# Side-chain changes in a nanobody against a GntR-type protein

The surface covered by the binder was a largely helical patch, edged by loop residues, on an HTH GntR-type domain-containing protein from Gammaproteobacteria. The binder was a 113-residue nanobody. All structures and outcomes were computed predictions, and none was measured at the bench.

Target sequence: MSSANSVSHEIARCLRNEILRGHYRVGERLSSERDLSTRFAASRGAVREALLQLEQLGIISIQPGGVRVQSINSASLAILGPLMALNELPDGSIVDQFLQVFGLLTSSTAKSSVEKASAEQLSHMQELVAKLAEQSEQSQLVQVMPIKLLEYMTGVDDNLVLRLIGNDLKEHFVEQMLKVGVKPQLQLEVGPKLFKALSLSLAQKNGDAAAKAFQEYFDQLRLSVMDALELKKENYSQA

Starting nanobody: DVQLVESGGGLVQPGGSLRLSCAASESIFGSSFPAWYRQGPGEQRELVAVIVGDSDTAYADSVKGRFTISRDNAKNMVYLLMSNLRPEDTAVYYCNRNILGPWGQGTQVTVSS

Co-folded model of the target and the binder:
Amino acid sequence: MSSANSVSHEIARCLRNEILRGHYRVGERLSSERDLSTRFAASRGAVREALLQLEQLGIISIQPGGVRVQSINSASLAILGPLMALNELPDGSIVDQFLQVFGLLTSSTAKSSVEKASAEQLSHMQELVAKLAEQSEQSQLVQVMPIKLLEYMTGVDDNLVLRLIGNDLKEHFVEQMLKVGVKPQLQLEVGPKLFKALSLSLAQKNGDAAAKAFQEYFDQLRLSVMDALELKKENYSQA
Amino acid sequence: DVQLVESGGGLVQPGGSLRLSCAASESIFGSSFPAWYRQGPGEQRELVAVIVGDSDTAYADSVKGRFTISRDNAKNMVYLLMSNLRPEDTAVYYCNRNILGPWGQGTQVTVSS
């Protein structure tokens, strides 16, 4: 019975959002299963399942004396998407923190992959950079994201922990930014600057230089995303 | 097997100029980034210049403004025009697409003091 527990998911979502919005103090007891069953017009089994979902997220603790709200600092990374989706626009501070961490992970992957690369792998990275530079010159419409290069580097790095963290962060961020219509606009020179720095770093097999090149690129992307988000906030306040 | 042949080195006075050439037996540079490297006495091999894509170039800080890298795809050649040479530019110069090799014999550049 996969998603047939839509009632328990609705209860979990509602309580989760109340907790994330700060409707409960840390350590505060939630209503009993009986009272929640009455509130949601649902079986006690559905309520119990919802509370287990919340405990898995790390935002409540189920104890003999009752269910208590936990600090968001104890929560699973899985709350990041819901946290960013609480309001019509996500909190700029959380978006900024997310982009900083994503940039660090990408830079680390670039450094490690270049340092680990065999001659063949290094040559392939150079070919990918050359192809990106060629495409950027021909297109002129949109900066070419180095997705294929980053995917290849992730494979060379072969760090499962970084891959899993990166996947979760990317999924939550991309999905939410698309929903709110944030479209970052990079300056035309940002792509070519990245490709030039990468060509130098790859020719030297210099992982630190590759990491720096990506960090500078993602710093510009971060500024562009934050500007686009701020413009959306202005449009919403004019309604 | 692809062969890389560097040429154009020699003895030159400080402030002088040399033009190095790199011939490949086939199109080894293709879409790769052709580059020049050098290795001075007792030093590690270091990057000097690289061509990015078709026309963009990048240089090590130590040679920026003095050296110019270029290519002739029809002749399968890569060049390094070196001007305002200094004694610290004394090295064996190599062409390649990355620092891992394989390496040719290189061409010796000696800038007399």
């Amino acid at each position: 019975m996969s998603s047939a527990n839509s009632v328990s998911h609705e209860i979990a979502r509602c309580l989760r959002n109340e907790i994330l919005r700060g409707h409960y103090r840390v350590g505060e007891r939630l209503s009993s299963e009986r009272d929640l069953s009455t509130r949601f017009a649902a079986s006690r089994g559905a309520v119990r399942e919802a509370l287990l979902q919340l405990e898995q997220l790390g935002i409540i603790s189920i104890q003999p004396g009752g269910v208590r709200v936990q600090s968001i600092n104890s929560a699973s990374l899985a709350i990041l998407g819901p946290l960013m989706a609480l309001n019509e626009l996500p909190d700029g501070s959380i978006v900024d923190q997310f982009l900083q961490v994503f940039g660090l992970l990408t830079s680390s992957t670039a450094k490690s992959s270049v340092e680990k690369a065999s001659a063949e792998q290094l040559s392939h990275m150079q070919e990918l950079v050359a192809k990106l530079a060629e495409q950027s010159e021909q297109s002129q419409l949109v900066q070419v994201m180095p997705i294929k290069l980053l995917e290849y580097m992730t494979g060379v790095d072969d760090n499962l922990v970084l891959r899993l963290i990166g996947n979760d962060l990317k999924e939550h961020f991309v999905e939410q930014m698309l929903k709110v219509g944030v479209k970052p606009q990079l300056q035309l020179e940002v792509g070519p600057k990245l490709f030039k720095a990468l060509s130098l770093s790859l020719a030297q097999k210099n992982g630190d230089a590759a990491a720096k090149a990506f960090q500078e690129y993602f710093d510009q992307l971060r500024l562009s995303v934050m500007d686009a988000l701020e413009l959306k906030k202005e449009n919403y306040s004019q309604a | 097997d692809v062969q890389l042949v560097e040429s154009g080195g020699g003895l030159v006075q400080p402030g002088g100029s040399l033009r190095l050439s790199c011939a490949a037996s086939e199109s080894i540079f293709g879409s790769s980034f052709p580059a020049w490297y050098r290795q001075g006495p007792g030093e590690q091999r270091e990057l000097v210049a690289v061509i990015v894509g078709d026309s963009d170039t990048a240089y090590a800080d130590s040679v920026k403004g003095r050296f110019t890298i270029s290519r002739d795809n029809a002749k399968n050649m890569v060049y390094l025009l070196m001007s305002n040479l200094r004694p610290e530019d004394t090295a064996v110069y190599y062409c390649n697409r990355n620092i891992l090799g394989p390496w040719g014999q290189g061409t010796q550049v000696t800038v007399s003091s």

Residues were numbered sequentially along each chain, without an antibody numbering scheme. Each variant was made from, and compared with, the best design up to that point, called the parent. The starting nanobody could not be placed on the target with confidence.

## Leucine in place of Phe33, alanine in place of Asn98

The binder with these changes was expected to bind less avidly than the parent. They removed an aromatic ring from CDR1 and an amide from CDR3. Neither design had a reliable pose, so contacts offered no explanation. Both changes were dropped.

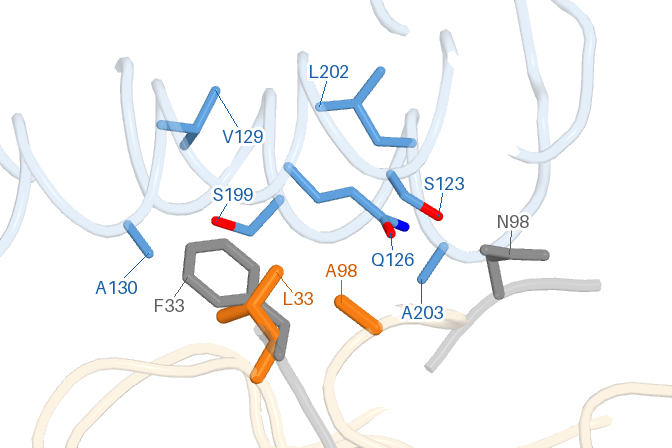
Leucine in place of Phe33 and alanine in place of Asn98 near target Ser123, Gln126 and Ser199, with old side chains gray, new ones orange and target residues blue. The close-ups each come from a single predicted structure, whose polar contacts are dashed; the discussion ignores those that don't recur across predictions.

## Arginine in place of Leu100

For this variant, the modelled interface bound worse. A hydrophobic CDR3 side chain became long and positively charged, but the binder's position remained too uncertain to show why this hurt. Leu100 stayed.

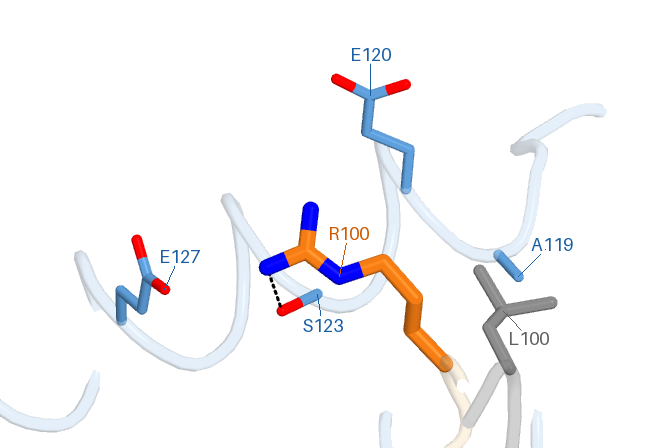
Arginine in place of Leu100 near target Ala119, Glu120, Ser123 and Glu127, with the old binder laid onto the new pose.

## Phenylalanine in place of Asp56, proline in place of Ile99

Predicted binding improved with this pair, and a credible pose emerged. In CDR2, Phe56 lay against target Ala133, Glu137, Pro192 and Lys196; in CDR3, Pro99 rested on target Leu122 and Ala203. An aromatic ring plausibly suited the nonpolar parts of its neighbours better than a carboxylate, while proline may have stiffened its loop. The contributions could not be separated, and both changes were carried forward.

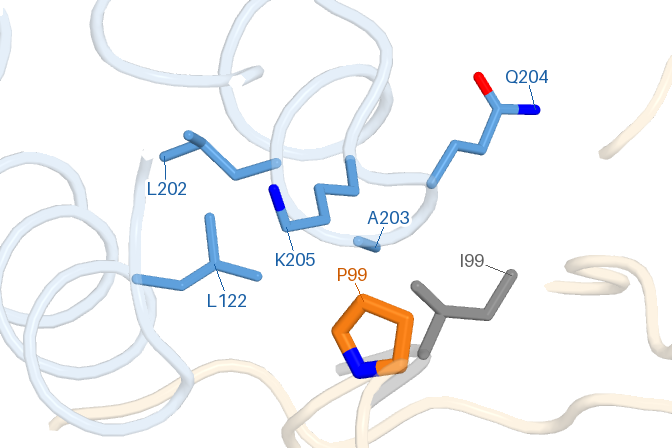
Proline in place of Ile99, with target Leu122, Ala203 and Gln204.

## Leucine in place of Asn98

The predicted verdict was an equivalent binder. Asn98 of CDR3 had touched target Ala119 and hydrogen-bonded to its backbone and to target Ser123. Leucine, similar in size, instead nestled against target Ala119, Leu122 and Ser123. The packing apparently offset the lost hydrogen bonds, and the parent was retained.

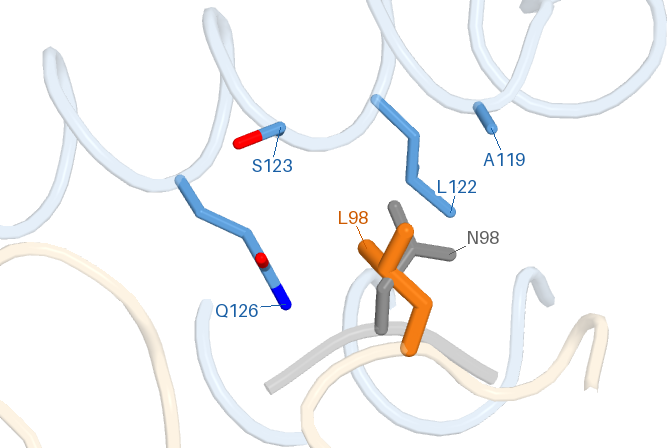
Leucine in place of Asn98, with target Ala119, Leu122, Ser123 and Gln126.

## Methionine in place of Phe56, aspartate in place of Leu100

This binder was expected to hold the target less tightly than the parent, and its pose was uncertain. Phe56 had covered the patch around target Pro192, and Leu100 had leaned on target Ala119 and Lys205. Trading a flat ring for a flexible chain, or a hydrophobic group for a charge, could have been responsible. Neither change was kept.

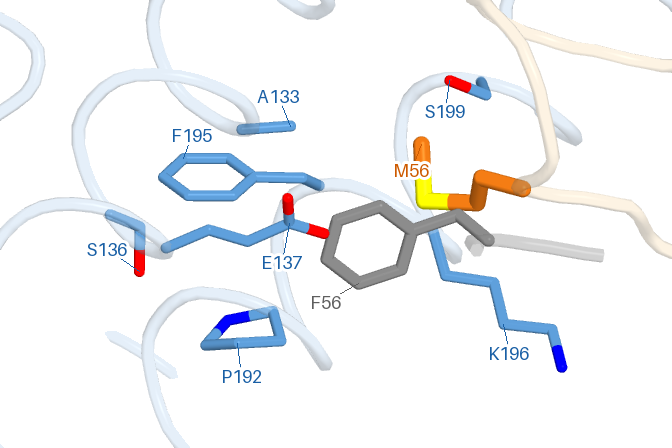
Methionine in place of Phe56, with target Ala133, Glu137, Pro192 and Lys196.

## Alanine in place of Gly53

The computed interface bound better with alanine. Gly53 of CDR2 had made no lasting contact, and Ala53 only grazed target Glu137. So light a touch hardly explained the gain; the methyl group may instead have restrained the loop bearing Phe56. The variant became the parent.

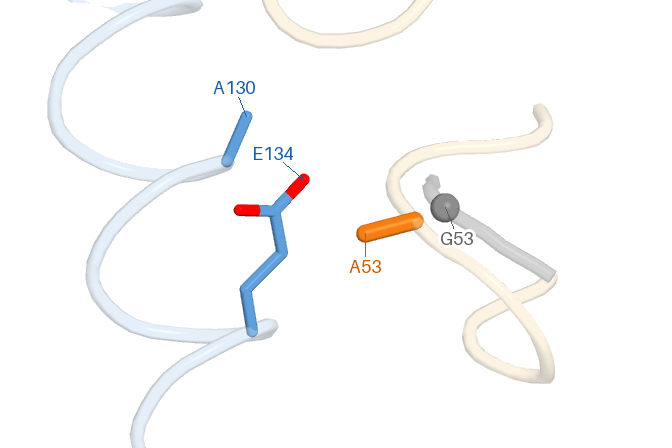
Alanine in place of Gly53, with target Ala130 and Glu134.

## Asparagine in place of Leu100

Predicted binding deteriorated sharply, and no dependable pose remained. Leu100 had sat against target Ala119 and Lys205. Because asparagine is similar in size but polar, the loss suggested that this site favored a nonpolar surface, which would suit alanine's methyl group and lysine's aliphatic stem. Leucine was retained.

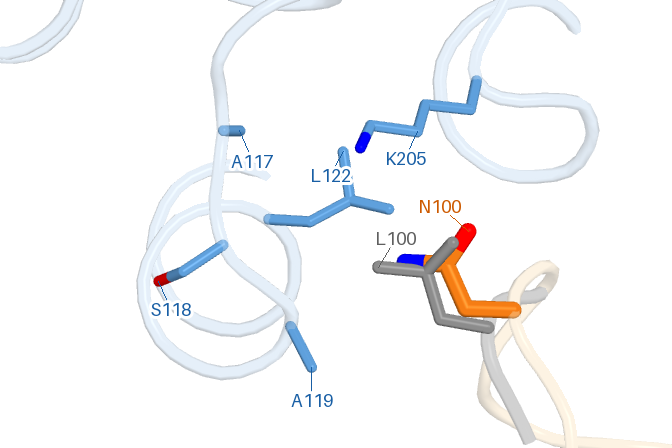
Asparagine in place of Leu100, with target Ser118, Ala119, Leu122 and Lys205.

## Asparagine in place of Ala53, tryptophan in place of Asn98

The verdict was a greatly impaired binder in prediction, with no trustworthy placement. Ala53 had brushed target Glu137, and Asn98 had hydrogen-bonded to target Ala119 and Ser123. Both replacements were larger, and the indole in particular may have crowded the interface, although neither was tried alone. Both were discarded.

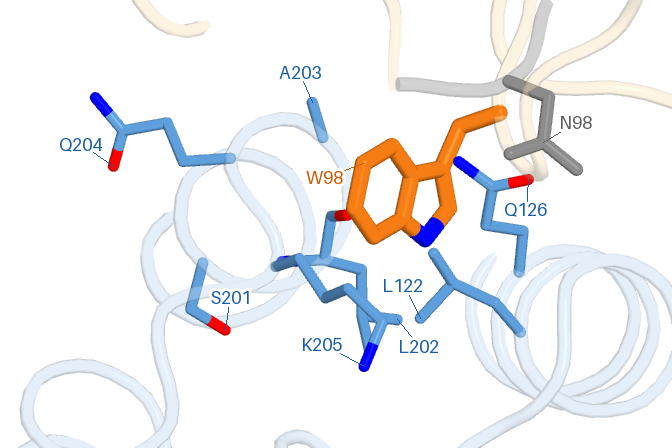
Tryptophan in place of Asn98 near target Leu122, Gln126 and Leu202, with the variant laid onto the parent's pose.

## Leucine in place of Gly101

The binder with this change was expected to bind more avidly than the parent. Gly101 of CDR3 had no persistent contact, and leucine just reached target Ala119. Nearby, the binder's Asn98 shifted its packing from target Ala119 to Leu122, and its Leu100 gained contact with target Ser118. The benefit may therefore have come from resettling the loop. Leu101 was carried forward.

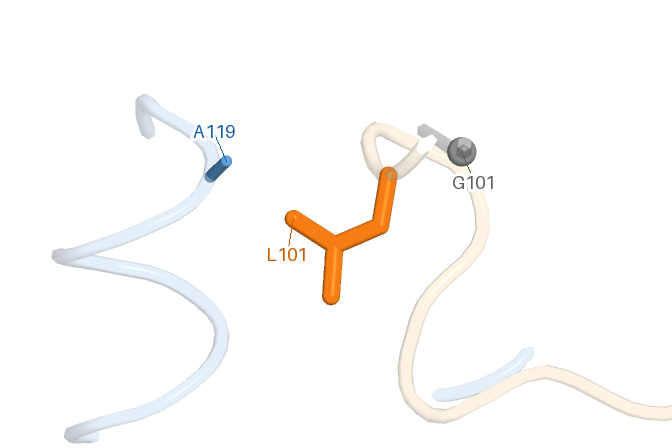
Leucine in place of Gly101, with target Ala119.

## Isoleucine in place of Ser31

For this variant, the modelled interface bound no differently. Ser31 of CDR1 had skimmed target Ser123 and Glu127, whereas isoleucine made no consistent contact. Those marginal contacts seemingly contributed little, and the parent stood.

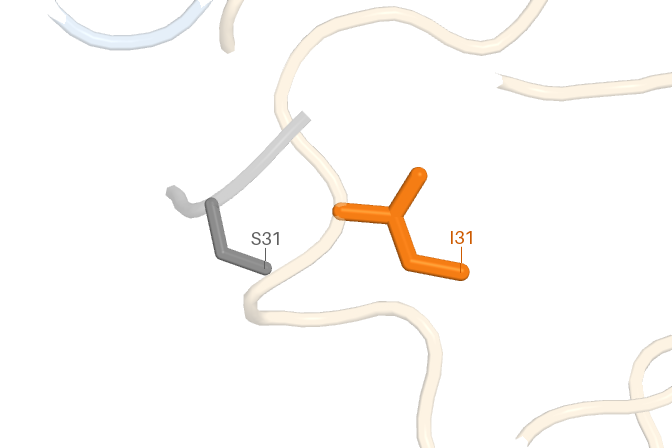
Isoleucine in place of Ser31, with the old binder laid onto the new pose and no target residue close enough to be drawn.

## Leucine in place of Phe33, arginine in place of Ala58

Predicted binding fell steeply, and the pose became unreliable. Phe33 of CDR1 had pressed against target Gln126, Ser199 and Leu202, and Ala58 of CDR2 against target Lys196 and Leu200. Leucine may have underfilled the former site, while arginine brought bulk and a like charge toward the target lysine. Either could have caused the loss, and both were rejected.

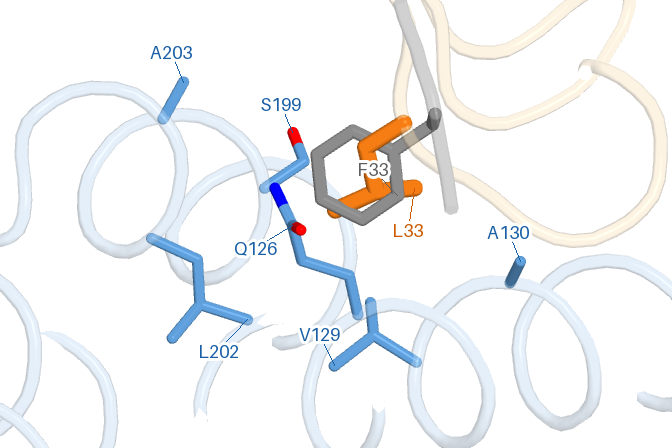
Leucine in place of Phe33, with target Gln126, Ser199 and Leu202.

## Tyrosine in place of Pro99

The prediction was of a severely impaired binder, which could not be placed confidently. Pro99 had fitted against target Leu122 and Ala203. Tyrosine added a large ring and removed proline's backbone constraint, and either might have unseated CDR3. Proline stayed.

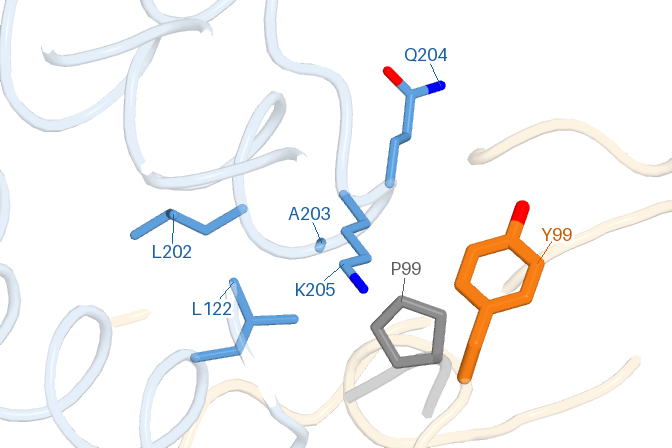
Tyrosine in place of Pro99, with target Leu122, Ala203 and Gln204.

## Leucine in place of both Ile28 and Pro34

This binder was expected to hold the target more tightly than the parent. Neither CDR1 position made steady contact before or after, so the effect was presumably indirect, perhaps through loop shape.

Elsewhere in the binder, Phe33 gained contact with target Ala203, Pro99 reached target Gln204, and Asn98 formed a hydrogen bond to target Gln126 while losing that to the target Ala119 backbone. The binder's Ser55 and the backbone of its Phe56 lost hydrogen bonds to target Glu137. Both leucines were carried forward, their separate effects unknown.

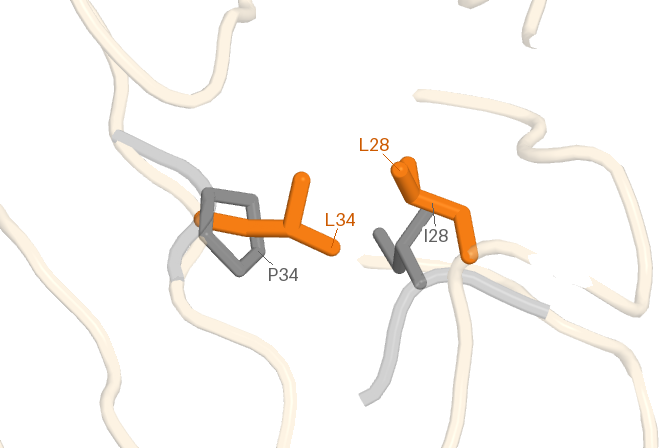
Leucine in place of Ile28 and Pro34, with no target residue close enough to be drawn.

## Asparagine in place of Leu100, on the Leu28/Leu34 parent

The computed interface bound worse, although a pose persisted on this parent. Leu100 had contacted target Ser118, Ala119, Leu122 and Lys205. Asparagine kept Ala119 and Lys205 and hydrogen-bonded to the target Ala117 backbone, but gave up Ser118 and Leu122.

The binder's Phe33 also exchanged target Ala203 for Val129, its Pro99 reached target Lys205, and its Phe56 left target Pro192. The new hydrogen bond apparently did not repay the lost nonpolar packing, and leucine was kept.

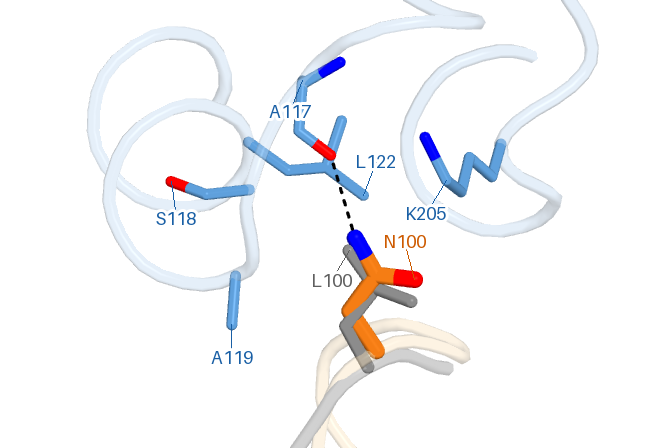
Asparagine in place of Leu100, with target Ala117, Ala119, Leu122 and Lys205.

## Asparagine in place of Gly30, lysine in place of Ser32

Predicted binding held steady. In CDR1, position 30 made no stable contact with either residue. Ser32 had also lacked a partner, whereas Lys32 formed a salt bridge with target Glu134, which the binder's Ala53 now touched too. Such a bridge may barely repay the cost of shedding water, though Asn30 could have masked a benefit. The parent was retained.

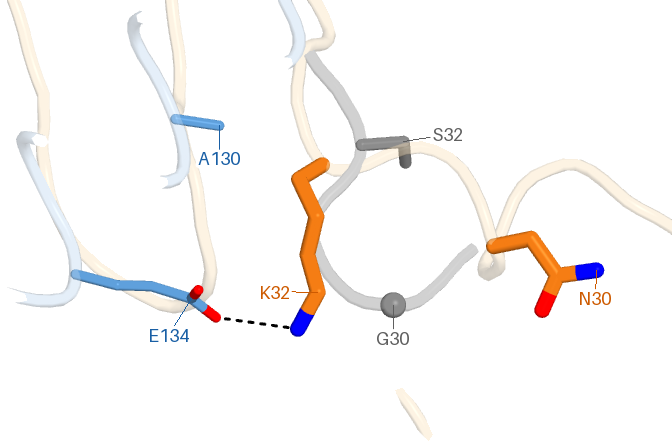
Lysine in place of Ser32 and asparagine in place of Gly30, with target Ala130 and Glu134.

## Phenylalanine in place of Pro99

The predicted verdict was an impaired binder. Pro99 had met target Ala203 and Gln204, but phenylalanine kept only Gln204, and the neighbouring Asn98 lost its hydrogen bond to target Ser123. Together with the tyrosine variant, this suggested that a compact, constrained residue suited the site better than an aromatic one. The change was dropped.

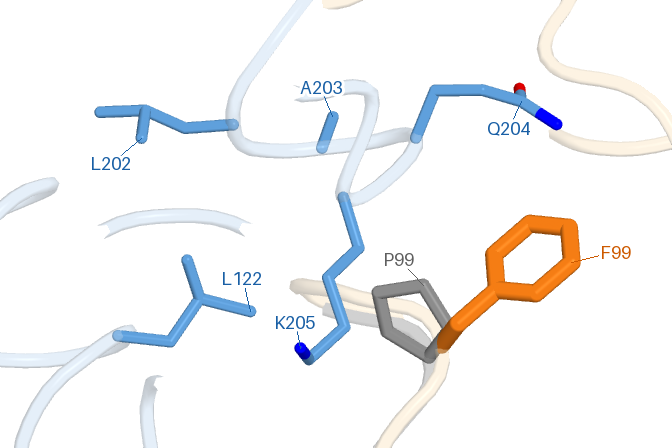
Phenylalanine in place of Pro99, with target Leu122, Ala203 and Gln204.

## The resulting design

The best design carried Leu28, Leu34, Ala53, Phe56, Pro99 and Leu101. It had a confidently modelled interface and was predicted to bind far better than the starting nanobody.

Final sequence: DVQLVESGGGLVQPGGSLRLSCAASESLFGSSFLAWYRQGPGEQRELVAVIVADSFTAYADSVKGRFTISRDNAKNMVYLLMSNLRPEDTAVYYCNRNPLLPWGQGTQVTVSS

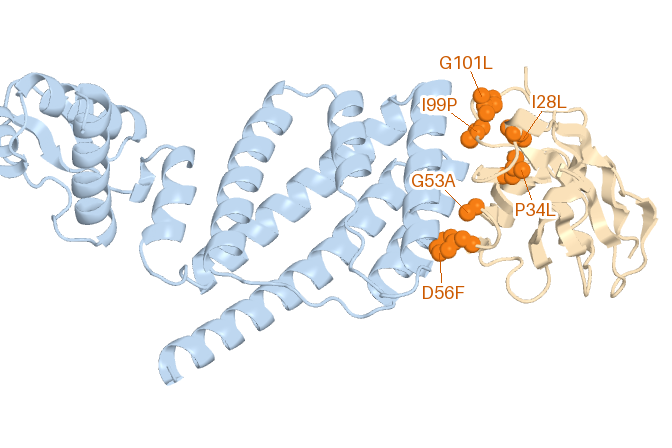
The whole final complex, with the target pale blue, the binder pale orange and side chains that differ from the start as orange spheres.

## What this target wants from a binder

The predictions favored mainly nonpolar packing. The binder's Phe56 covered target Ala133, Glu137, Pro192, Phe195 and Lys196, and its Phe33 met target Gln126, Ser199 and Ala203. Its small Ala58 fitted against target Lys196 and Leu200. Support for these choices came only from paired changes.

The evidence was clearer in CDR3, where the predictions favored proline at 99 against target Ala203 and Gln204, and leucine at 100 against target Ser118, Ala119, Leu122 and Lys205. Position 98 accepted a medium-sized side chain, either leucine or asparagine, the latter ultimately hydrogen-bonding to target Ser123 and Gln126. The binder's Tyr37, Leu47, Val50, Val52 and Arg97 completed the interface but were never varied.

At the margins, the predictions favored Ala53, Leu101 and the Leu28/Leu34 pair, probably for their influence on the loops. They disfavored aromatic rings at 99 and polar or charged residues at 100, and, less certainly, tryptophan at 98, arginine at 58, asparagine at 53 and the loss of either phenylalanine.